The target is the HTH-type transcriptional repressor KstR2 C-terminal domain-containing protein from Gammaproteobacteria, and the sequence used here may represent a single domain of it.

Target sequence: MNQAVTMSPSETGRVIDLSSYARFTSTFPLQGEHLYARLFDAHQDIVQTRKQKVAVANLARIFDATFAISAASGFDKMSLRDLSRQADMSMGAIYSCISRKEDIVLMVADIVRQSSELTRQFSLQAASCRAQLEQGLRFHLYASTLLQPWYFFLFFETRSLSDAQQQASKQIELDAIGWFEAQIEEGIASGEFKPLDASMLANTLVVLLEDWYLKPWKYQAGSSRSGSAKQALKQKEKNINAYYASLTAQMARLLAVE

The site is mostly helical. One stretch of the target runs from Gln114 through Glu117, Leu118, Gln121 and Phe122 to Gln125, then enters a loop at Ala126 to Ser128. Gln132 and a helical segment carrying Glu186 lie toward that end of the site. At the other end are the loop residues Arg14, Ile16 and Pro29 and the helical His34 and Arg38.

The binder is a 79-residue minibinder that starts from this sequence: NFFFKAFIKAFKFLFKRKKKMIKKAAKRGDGSLKRAYKIAKKAIKKQAAVIMRYADTKEEKKEVKKLTKKFLKDFKKLV

Predicted starting complex, target first:
């Protein structure tokens, strides 16, 4: 059984709560202001703005605008002038946060990489290999739902860029597959799972996790016409839970004898 | 540093689980103890490297090294 450390929400060391999507969104650190603060800290060689609060606000506007432009007409065609206009920022303010358009790709990859590492580290705390796989699936579904524009951008919008620019997304995917494979292999070695093709099962799980955020029209019907934010969250939770239940049931059949 | 704290927690859970694995292999007596020890050692070293990438201060880096040494020493005692 996974045991989250129970702490006050206002204390440092907030515990990620995977018990529901709503609780996850209230405890996941890599969002909103904290996400951009981490980008500010990680990319000091690029971000010229010295005051963190200013940098955070500017980065938020830049990324919101980037995702909007990318969805409407594709990232490859976006100019920094387009970005300036969409973000309602001067070109000087843009340059205070990024040196060039390609810096955005590096920053998106960094966020998705950090999210993926949190997924793995949280899941390692589960008591069995099966529980680790299940927590990995749930955490990934929750994180990629909350950060959907980031995950979509990295794995869909960058496909028309150079091989060098795609290297980060390819490596992030390979690392995810490798992690699932390692847990499956450990379960086989310990007798928790029957012998099976661990590499193929790991790849299958990652493909299904990606399909969730890359092709939301297949799984998230009905969530766009909710009358309130509360109803929209409830419907989103239902859709995630249904997908998770199907995914784990199919995984369990593949791990079991017969 | 939220990442570091979370990753240290994961490190301690990993240690406990690998310690159990070694003890189970020793109890079986079927020659799997050396392999269990090797697997456990590799897992601890790999996790330590991951945590080191997210350690921001000298104190945090020192903590990882100290825990790694302790965990590996404890595994060796079981062999």
């Amino acid at each position: 059984m996974n045991q989250a450390v129970t702490m006050s929400p206002s204390e440092t060391g907030r515990v990620i709560d995977l018990s529901s999507y709503a609780r996850f969104t209230s405890t996941f650190p890599l969002q909103g202001e904290h996400l951009y603060a981490r980008l500010f800290d990680a990319h000091q060689d690029i971000v010229q703005t010295r005051k963190q609060k200013v940098a955070v606000a500017n980065l938020a506007r830049i990324f919101d605008a980037t995702f909007a432009i990318s969805a409407a007409s594709g990232f490859d065609k976006m100019s920094l002038r387009d970005l300036s206009r969409q973000a309602d920022m001067s070109m000087g303010a843009i340059y205070s946060c990024i040196s060039r358009k390609e810096d955005i790709v590096l920053m998106v990859a960094d966020i998705v990489r950090q999210s993926s590492e949190l997924t793995r580290q949280f899941s390692l705390q589960a008591a069995s290999c099966r529980a680790q796989l299940e927590q990995g699936l749930r955490f990934h579904l929750y994180a990629s739902t909350l950060l959907q524009p980031w995950y979509f951008f990295l794995f869909f919008e960058t496909r028309s860029l150079s091989d060098a620019q795609q290297q980060a997304s390819k490596q992030i995917e390979l690392d995810a597959i490798g992690w699932f494979e390692a847990q499956i292999e450990e379960g086989i070695a310990s007798g928790e799972f029957k012998p099976l093709d661990a590499s193929m099962l790991a790849n299958t799980l990652v493909v299904l996790l990606e399909d969730w955020y890359l092709k939301p029209w297949k799984y998230q019907a009905g969530s766009s016409r909710s009358g309130s934010a509360k109803q929209a969250l409830k419907q989103k939770e239902k859709n995630i839970n249904a997908y998770y239940a199907s995914l784990t049931a199919q995984m369990a059949r593949l791990l079991a004898v017969e | 540093n939220f990442f570091f704290k979370a990753f240290i927690k994961a490190f301690k859970f990993l240690f406990k689980r690998k310690k159990k694995m070694i003890k189970k292999a020793a109890k079986r007596g079927d020659g799997s103890l050396k392999r269990a020890y090797k697997i456990a050692k590799k897992a601890i070293k790999k996790q330590a490297a991951v945590i080191m990438r997210y350690a921001d201060t000298k104190e945090e880096k020192k903590e990882v090294k100290k825990l790694t040494k302790k965990f590996l020493k404890d595994f060796k005692k079981l062999v």

Its first helix lays Phe2, Phe3, Phe7, Lys9, Ala10 and Phe13 along the target, and Arg17 and Lys18 form salt bridges with the target's Glu186. Its second helix contributes Gln47, Val50 and Tyr54. All structures and outcomes here are computed rather than measured, with each effect obtained by comparing how a model rates the predicted interfaces. Every trial modifies the best design so far, called the baseline, and is judged against it. Swaps always refer to binder residues.

The first trial is Lys5Asn, in the first helix, where the lysine has no lasting contact with the target. The swap is computed to be neutral, and the baseline keeps Lys5. Asparagine finds no steady partner either, so the length and charge of this side chain seem to matter little to the interface.

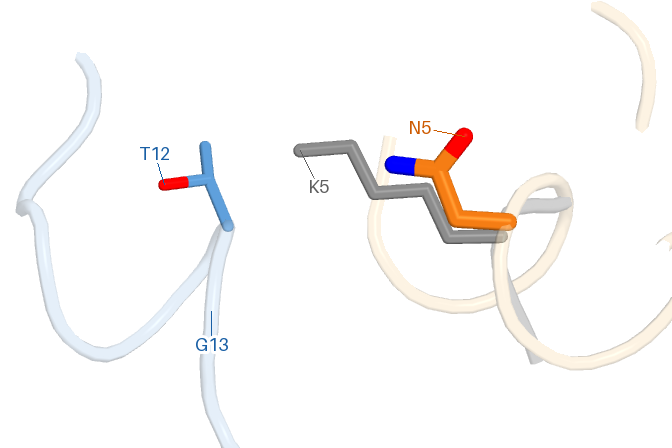
Lys5Asn is shown with the target's Thr12 and Gly13, with the old side chain in gray, the new one in orange and target residues in blue. In every panel, a dashed line is a polar contact in that particular model; some don't hold up in repeat predictions, and the text doesn't count them.

Next comes Ala6Phe, one position along. The alanine only grazes the target's Gln125. This swap is computed to be favorable, and Phe6 enters the baseline. The new ring packs against the target's Ile16, Leu118, Gln121 and Phe122. These form a largely nonpolar patch that a methyl group cannot reach, and covering it with an aromatic side chain probably accounts for the gain.

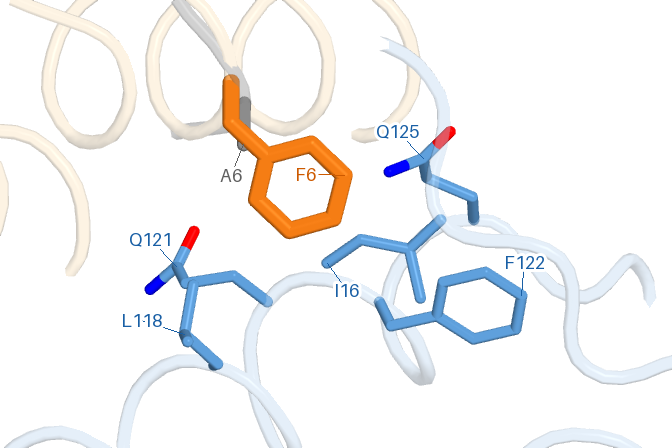
Ala6Phe is shown with the target's Ile16, Leu118, Gln121, Phe122 and Gln125.

Val50Tyr enlarges a residue in the second helix, where the valine rests against the target's Glu117. The change is computed to be strongly unfavorable and is dropped. The model cannot place this variant on the target with confidence, so there are no new contacts to interpret. One possibility is that the space beside Glu117 fits a compact side chain and cannot take a much longer one.

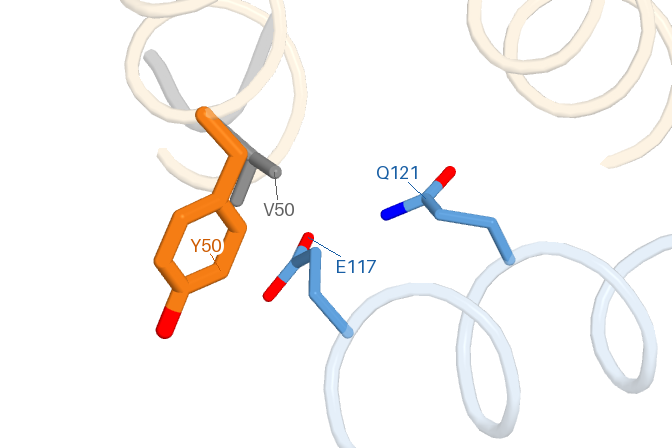
Val50Tyr is shown with the target's Glu117 and Gln121.

The fourth trial combines Phe2Trp and Phe3Tyr. In the baseline, Phe2 lies against the target's Arg14, Ile16 and Pro29, and Phe3 against its Arg38 and Leu118. Together the swaps are computed to be favorable, and both are carried forward. Trp2 keeps the old partners and also reaches Gly13 and Leu118. Tyr3 retains its packing and adds a hydrogen bond to His34. Farther along, the binder's Lys18 and Met21 gain packing against the target's Glu186. A broader ring and a well-placed hydroxyl are both plausible benefits, but this trial cannot divide the credit between them.

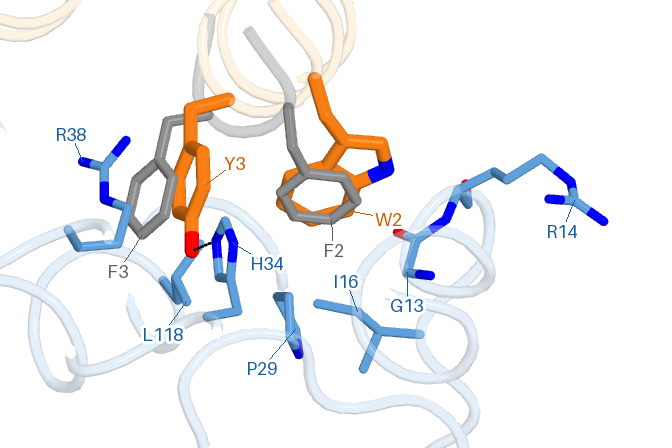
Phe2Trp and Phe3Tyr are shown with the target's Gly13, Arg14, Ile16, Pro29, His34, Arg38 and Leu118.

Arg17Phe and Tyr54His are then tried together. Arg17 touches the target's Ala127 and forms a salt bridge with Glu186, while Tyr54 leans on its Glu117. The computed result is essentially unchanged, so neither swap is kept. Phe17 gives up the salt bridge but spreads over Ala127, Ser128, Cys129, Gln132 and Glu186, and the binder's Lys20 gains a hydrogen bond to the backbone of Ala127. His54 only brushes the target's Arg38. Broad packing may compensate for the lost charge pair, although the effects of the two swaps could also offset each other.

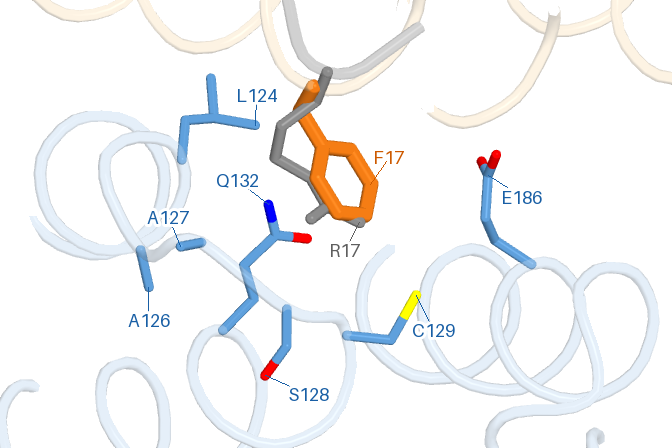
Arg17Phe is shown with the target's Leu124, Ala126, Ala127, Ser128, Cys129, Gln132 and Glu186.

Val50Lys puts a positive charge where the valine meets the target's Glu117. It is computed to be unfavorable, and Val50 stays. The lysine does pack against Glu117 and form a salt bridge with it, but it also comes close to the like-charged Arg120 of the target. Elsewhere, the binder's Phe7 loses its packing on Leu118, and Lys18 its packing on Glu186. Repulsion may cancel the value of the new bridge. Since tyrosine also fares poorly here, the shared problem is more likely a long side chain disturbing the fit.

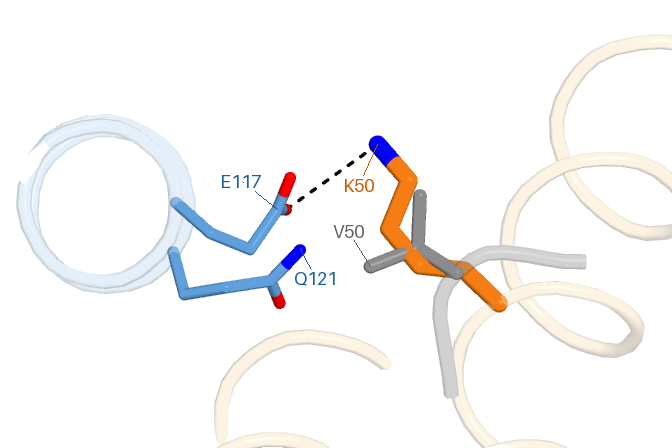
Val50Lys is shown with the target's Glu117 and Gln121.

In the first helix, Phe13Arg replaces a ring that sits against the target's Gln125. This trial is computed to be highly unfavorable, and the baseline stands. Arg13 still packs against Gln125 and even adds a hydrogen bond to its backbone, so the contacts do not explain the loss. An extra hydrogen bond is no guarantee of a better predicted interface.

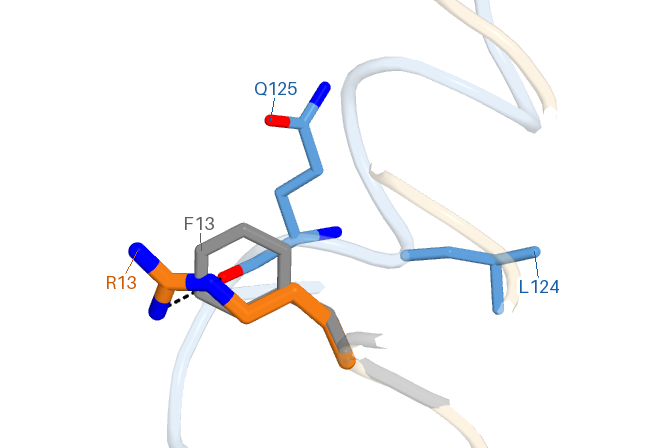
Phe13Arg is shown with the target's Leu124 and Gln125.

The eighth trial pairs Arg17Asp with Arg35Tyr. Arg17 has its contact with the target's Ala127 and its salt bridge to Glu186, whereas Arg35, in the second helix, hardly reaches the target's Ala189. The pair is computed to be strongly unfavorable and is discarded. No reliable binding arrangement emerges. Aspartate is much shorter than arginine and would bring a negative charge toward Glu186, which makes it a reasonable suspect, but its effect is not separated from that of Tyr35.

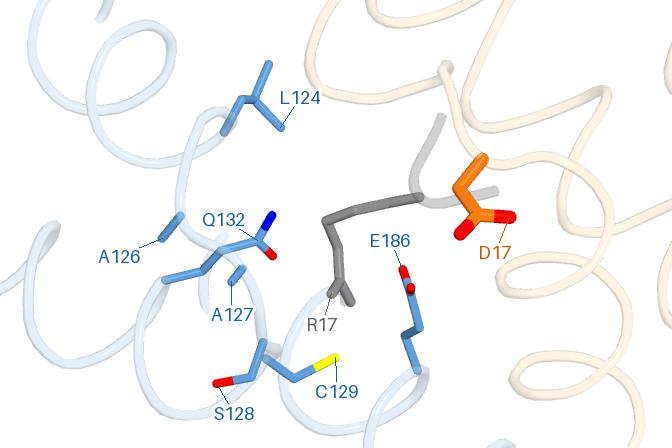
Arg17Asp, with the variant laid onto the earlier design's pose, is shown with the target's Leu124, Ala126, Ala127, Ser128, Cys129, Gln132 and Glu186.

Trp2Gln exchanges the tryptophan that covers the target's Gly13, Arg14, Ile16, Pro29 and Leu118 for a smaller, polar residue. The computed effect is large and unfavorable, so Trp2 remains. Gln2 leaves that surface and touches the target's Pro9 and Ser10 instead. The binder's Tyr3 picks up Pro29, evidently without making up the difference. The patch appears to need a broad hydrophobic face, which phenylalanine and tryptophan offer and glutamine lacks.

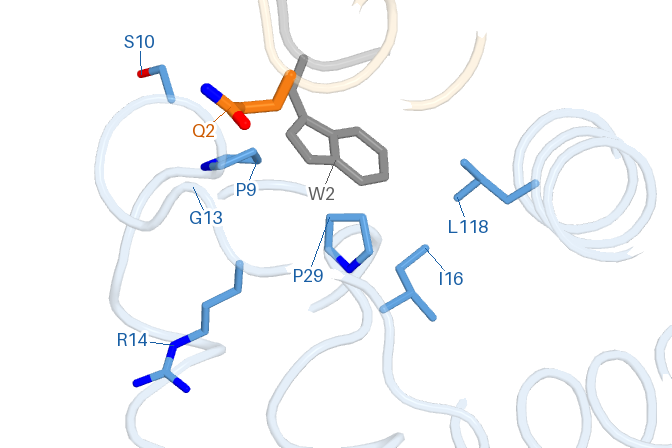
Trp2Gln is shown with the target's Pro9, Ser10, Gly13, Arg14, Ile16, Pro29 and Leu118.

Tyr54Glu makes an acid of the second-helix tyrosine that leans on the target's Glu117. It is computed to make little difference and is not adopted. Glu54 forms a salt bridge with the target's Arg38, while the binder's Tyr3 gains packing on Pro29 and Lys18 loses packing on Glu186. This looks like an even trade of contacts. Taken with the earlier histidine variant, it suggests that position 54 tolerates quite different side chains.

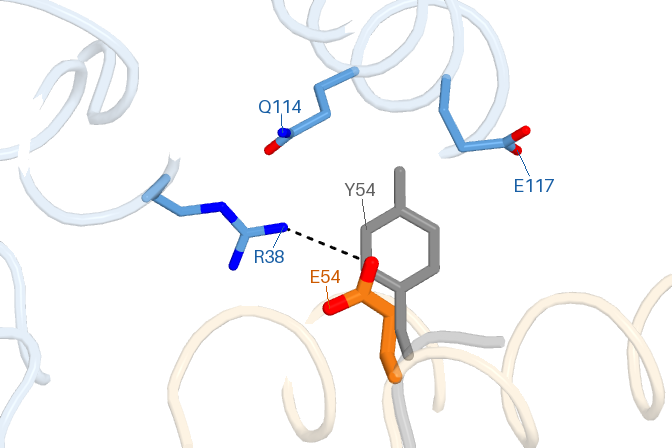
Tyr54Glu is shown with the target's Arg38, Gln114 and Glu117.

Lys18Gln removes the charge from a first-helix residue that packs against the target's Glu186 and forms a salt bridge with it. The swap is computed to be favorable, and Gln18 joins the baseline. The glutamine holds Glu186 through a hydrogen bond. In this design the neighboring Arg17 keeps its own salt bridge and also hydrogen bonds to the target's Gln132 and to the backbone of Leu124 and Ala126. Perhaps one positive partner is enough for Glu186, and a neutral neighbor lets the arginine settle more fully into place.

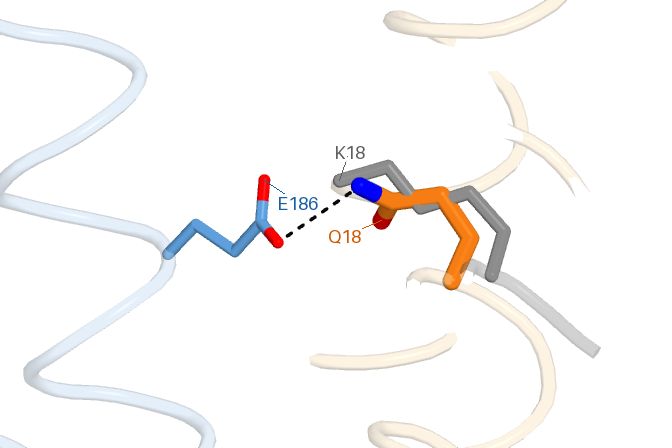
Lys18Gln is shown with the target's Glu186.

Phe7Lys alters the first-helix ring that lies across the target's Glu117, Leu118 and Gln121. This is computed to be very unfavorable, and Phe7 is retained. The prediction no longer settles on a trustworthy complex. Although lysine could in principle pair with Glu117, the position probably depends on a flat, nonpolar surface covering Leu118 and the carbon atoms of the polar side chains beside it.

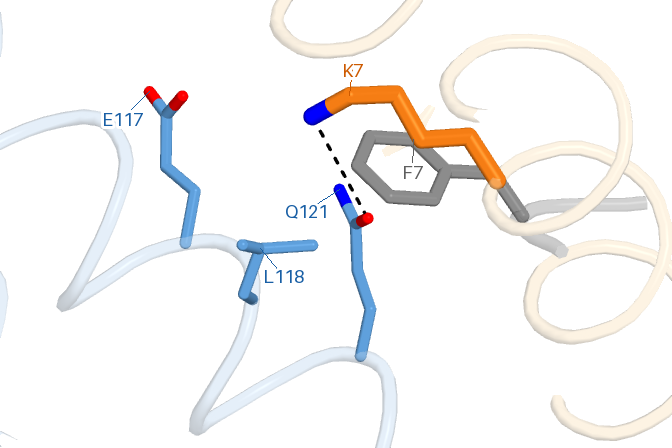
Phe7Lys is shown with the target's Glu117, Leu118 and Gln121.

Gln47Met changes the second-helix residue that hydrogen bonds to the target's Gln121. The outcome is computed to be sharply unfavorable, leaving the baseline as it is. Here too, the binder's placement becomes uncertain. Methionine is close to glutamine in size but has no amide, so the likely cost is the hydrogen bond. With the binder's Phe6, Phe7 and Ala10 packed around it, Gln121 may be sheltered from water and in need of a polar partner.

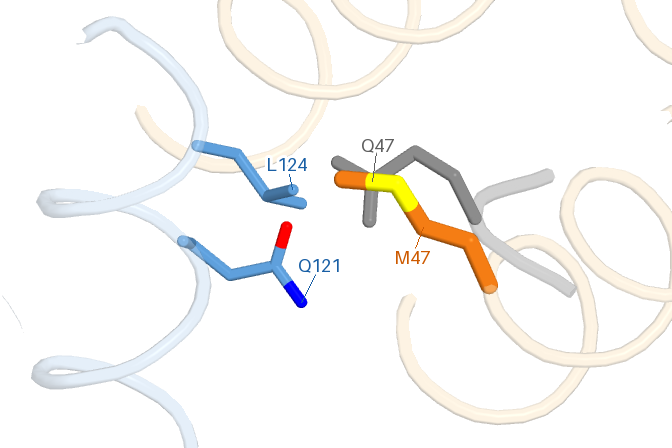
Gln47Met is shown with the target's Gln121 and Leu124.

Arg17Val is tried on its own. The arginine now hydrogen bonds to the backbone of the target's Leu124 and Ala126, packs against and hydrogen bonds to Gln132, and forms a salt bridge with Glu186. Replacing it is computed to be strongly unfavorable, so Arg17 stays. The model offers no dependable position for the variant. Valine can reproduce neither the arginine's polar network nor the broad packing seen with phenylalanine, and as a branched residue it is also less suited to a helix. Across the variants at this position, reach seems to matter more than charge alone.

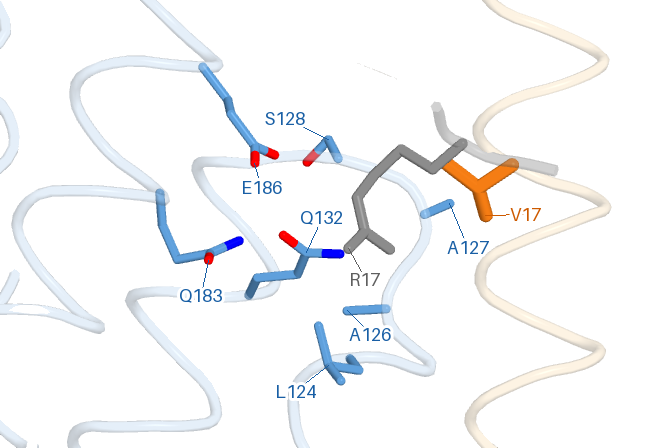
Arg17Val is shown with the target's Leu124, Ala126, Ala127, Ser128, Gln132, Gln183 and Glu186.

Phe13Ser and Ala43Gly shrink a residue in each helix. Phe13 sits against the target's Gln125, and Ala43 has no regular contact with the target. The combination is computed to be neutral and is not carried forward. Ser13 still touches Gln125, and Gly43 remains out of contact. The binder's Arg17 gains packing on the target's Ser128, while Trp2 loses it on Arg14. The ring at position 13 thus appears dispensable, at least alongside Gly43. The earlier loss with arginine may reflect its charge or length more than the removal of phenylalanine.

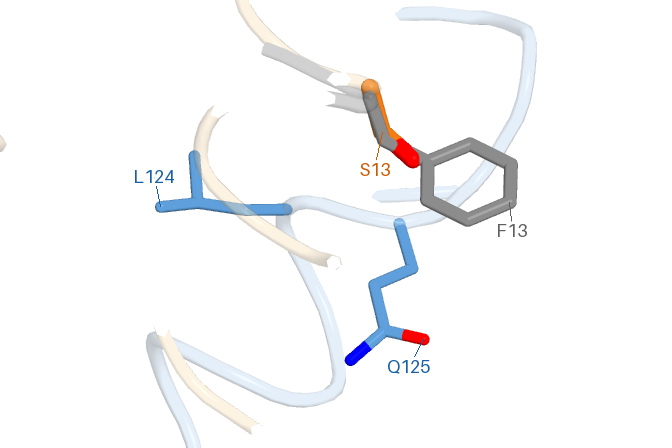
Phe13Ser is shown with the target's Leu124 and Gln125.

The best design overall carries Phe2Trp, Phe3Tyr, Ala6Phe and Lys18Gln. It is computed to be far more favorable than the starting design, and its interface is predicted with confidence.

Final sequence: NWYFKFFIKAFKFLFKRQKKMIKKAAKRGDGSLKRAYKIAKKAIKKQAAVIMRYADTKEEKKEVKKLTKKFLKDFKKLV

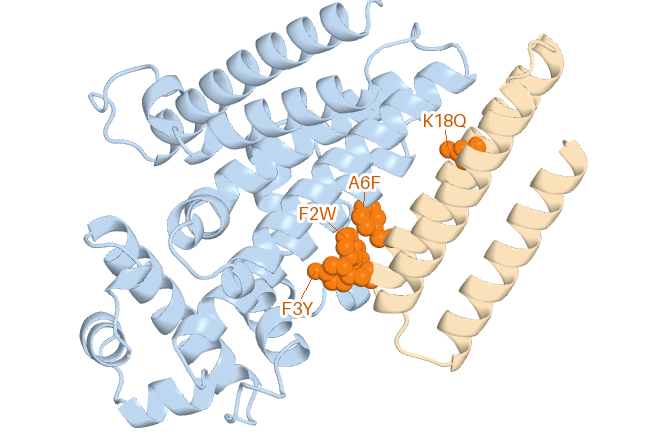
The whole final complex is shown with the target in pale blue, the binder in pale orange and the side chains that differ from the start as orange spheres.

For this target, the predictions favor an aromatic cluster at the beginning of the binder's first helix. Trp2 covers the target's Arg14, Ile16 and Pro29, and Tyr3 lies against Arg38 while hydrogen bonding to His34. Phe6 and Phe7 cover the surface around the target's Leu118 and Gln121. In the second helix, the predictions favor a compact residue such as Val50 beside the target's Glu117 and a hydrogen-bonding amide, Gln47, facing its Gln121.

At the other end, binder position 17 appears to need a large side chain, with arginine linking the target's backbone at Leu124 and Ala126 to Gln132 and Glu186. Next to it, neutral Gln18 is preferred to lysine. The binder's Met21 and Ile39 also pack against Glu186, and its Arg28 hydrogen bonds to the backbone of the target's Ala189 and Ser190, though none of these is tested by a swap. Binder positions 5 and 54 look tolerant, and position 13 seems to accept serine.

The predictions argue against glutamine or lysine in place of the rings at binder positions 2 and 7, arginine at 13, short side chains at 17, a nonpolar replacement at 47 and long side chains at 50. New salt bridges bring no computed gain in these trials, whereas the gains come with fuller aromatic packing and well-placed neutral hydrogen bonds.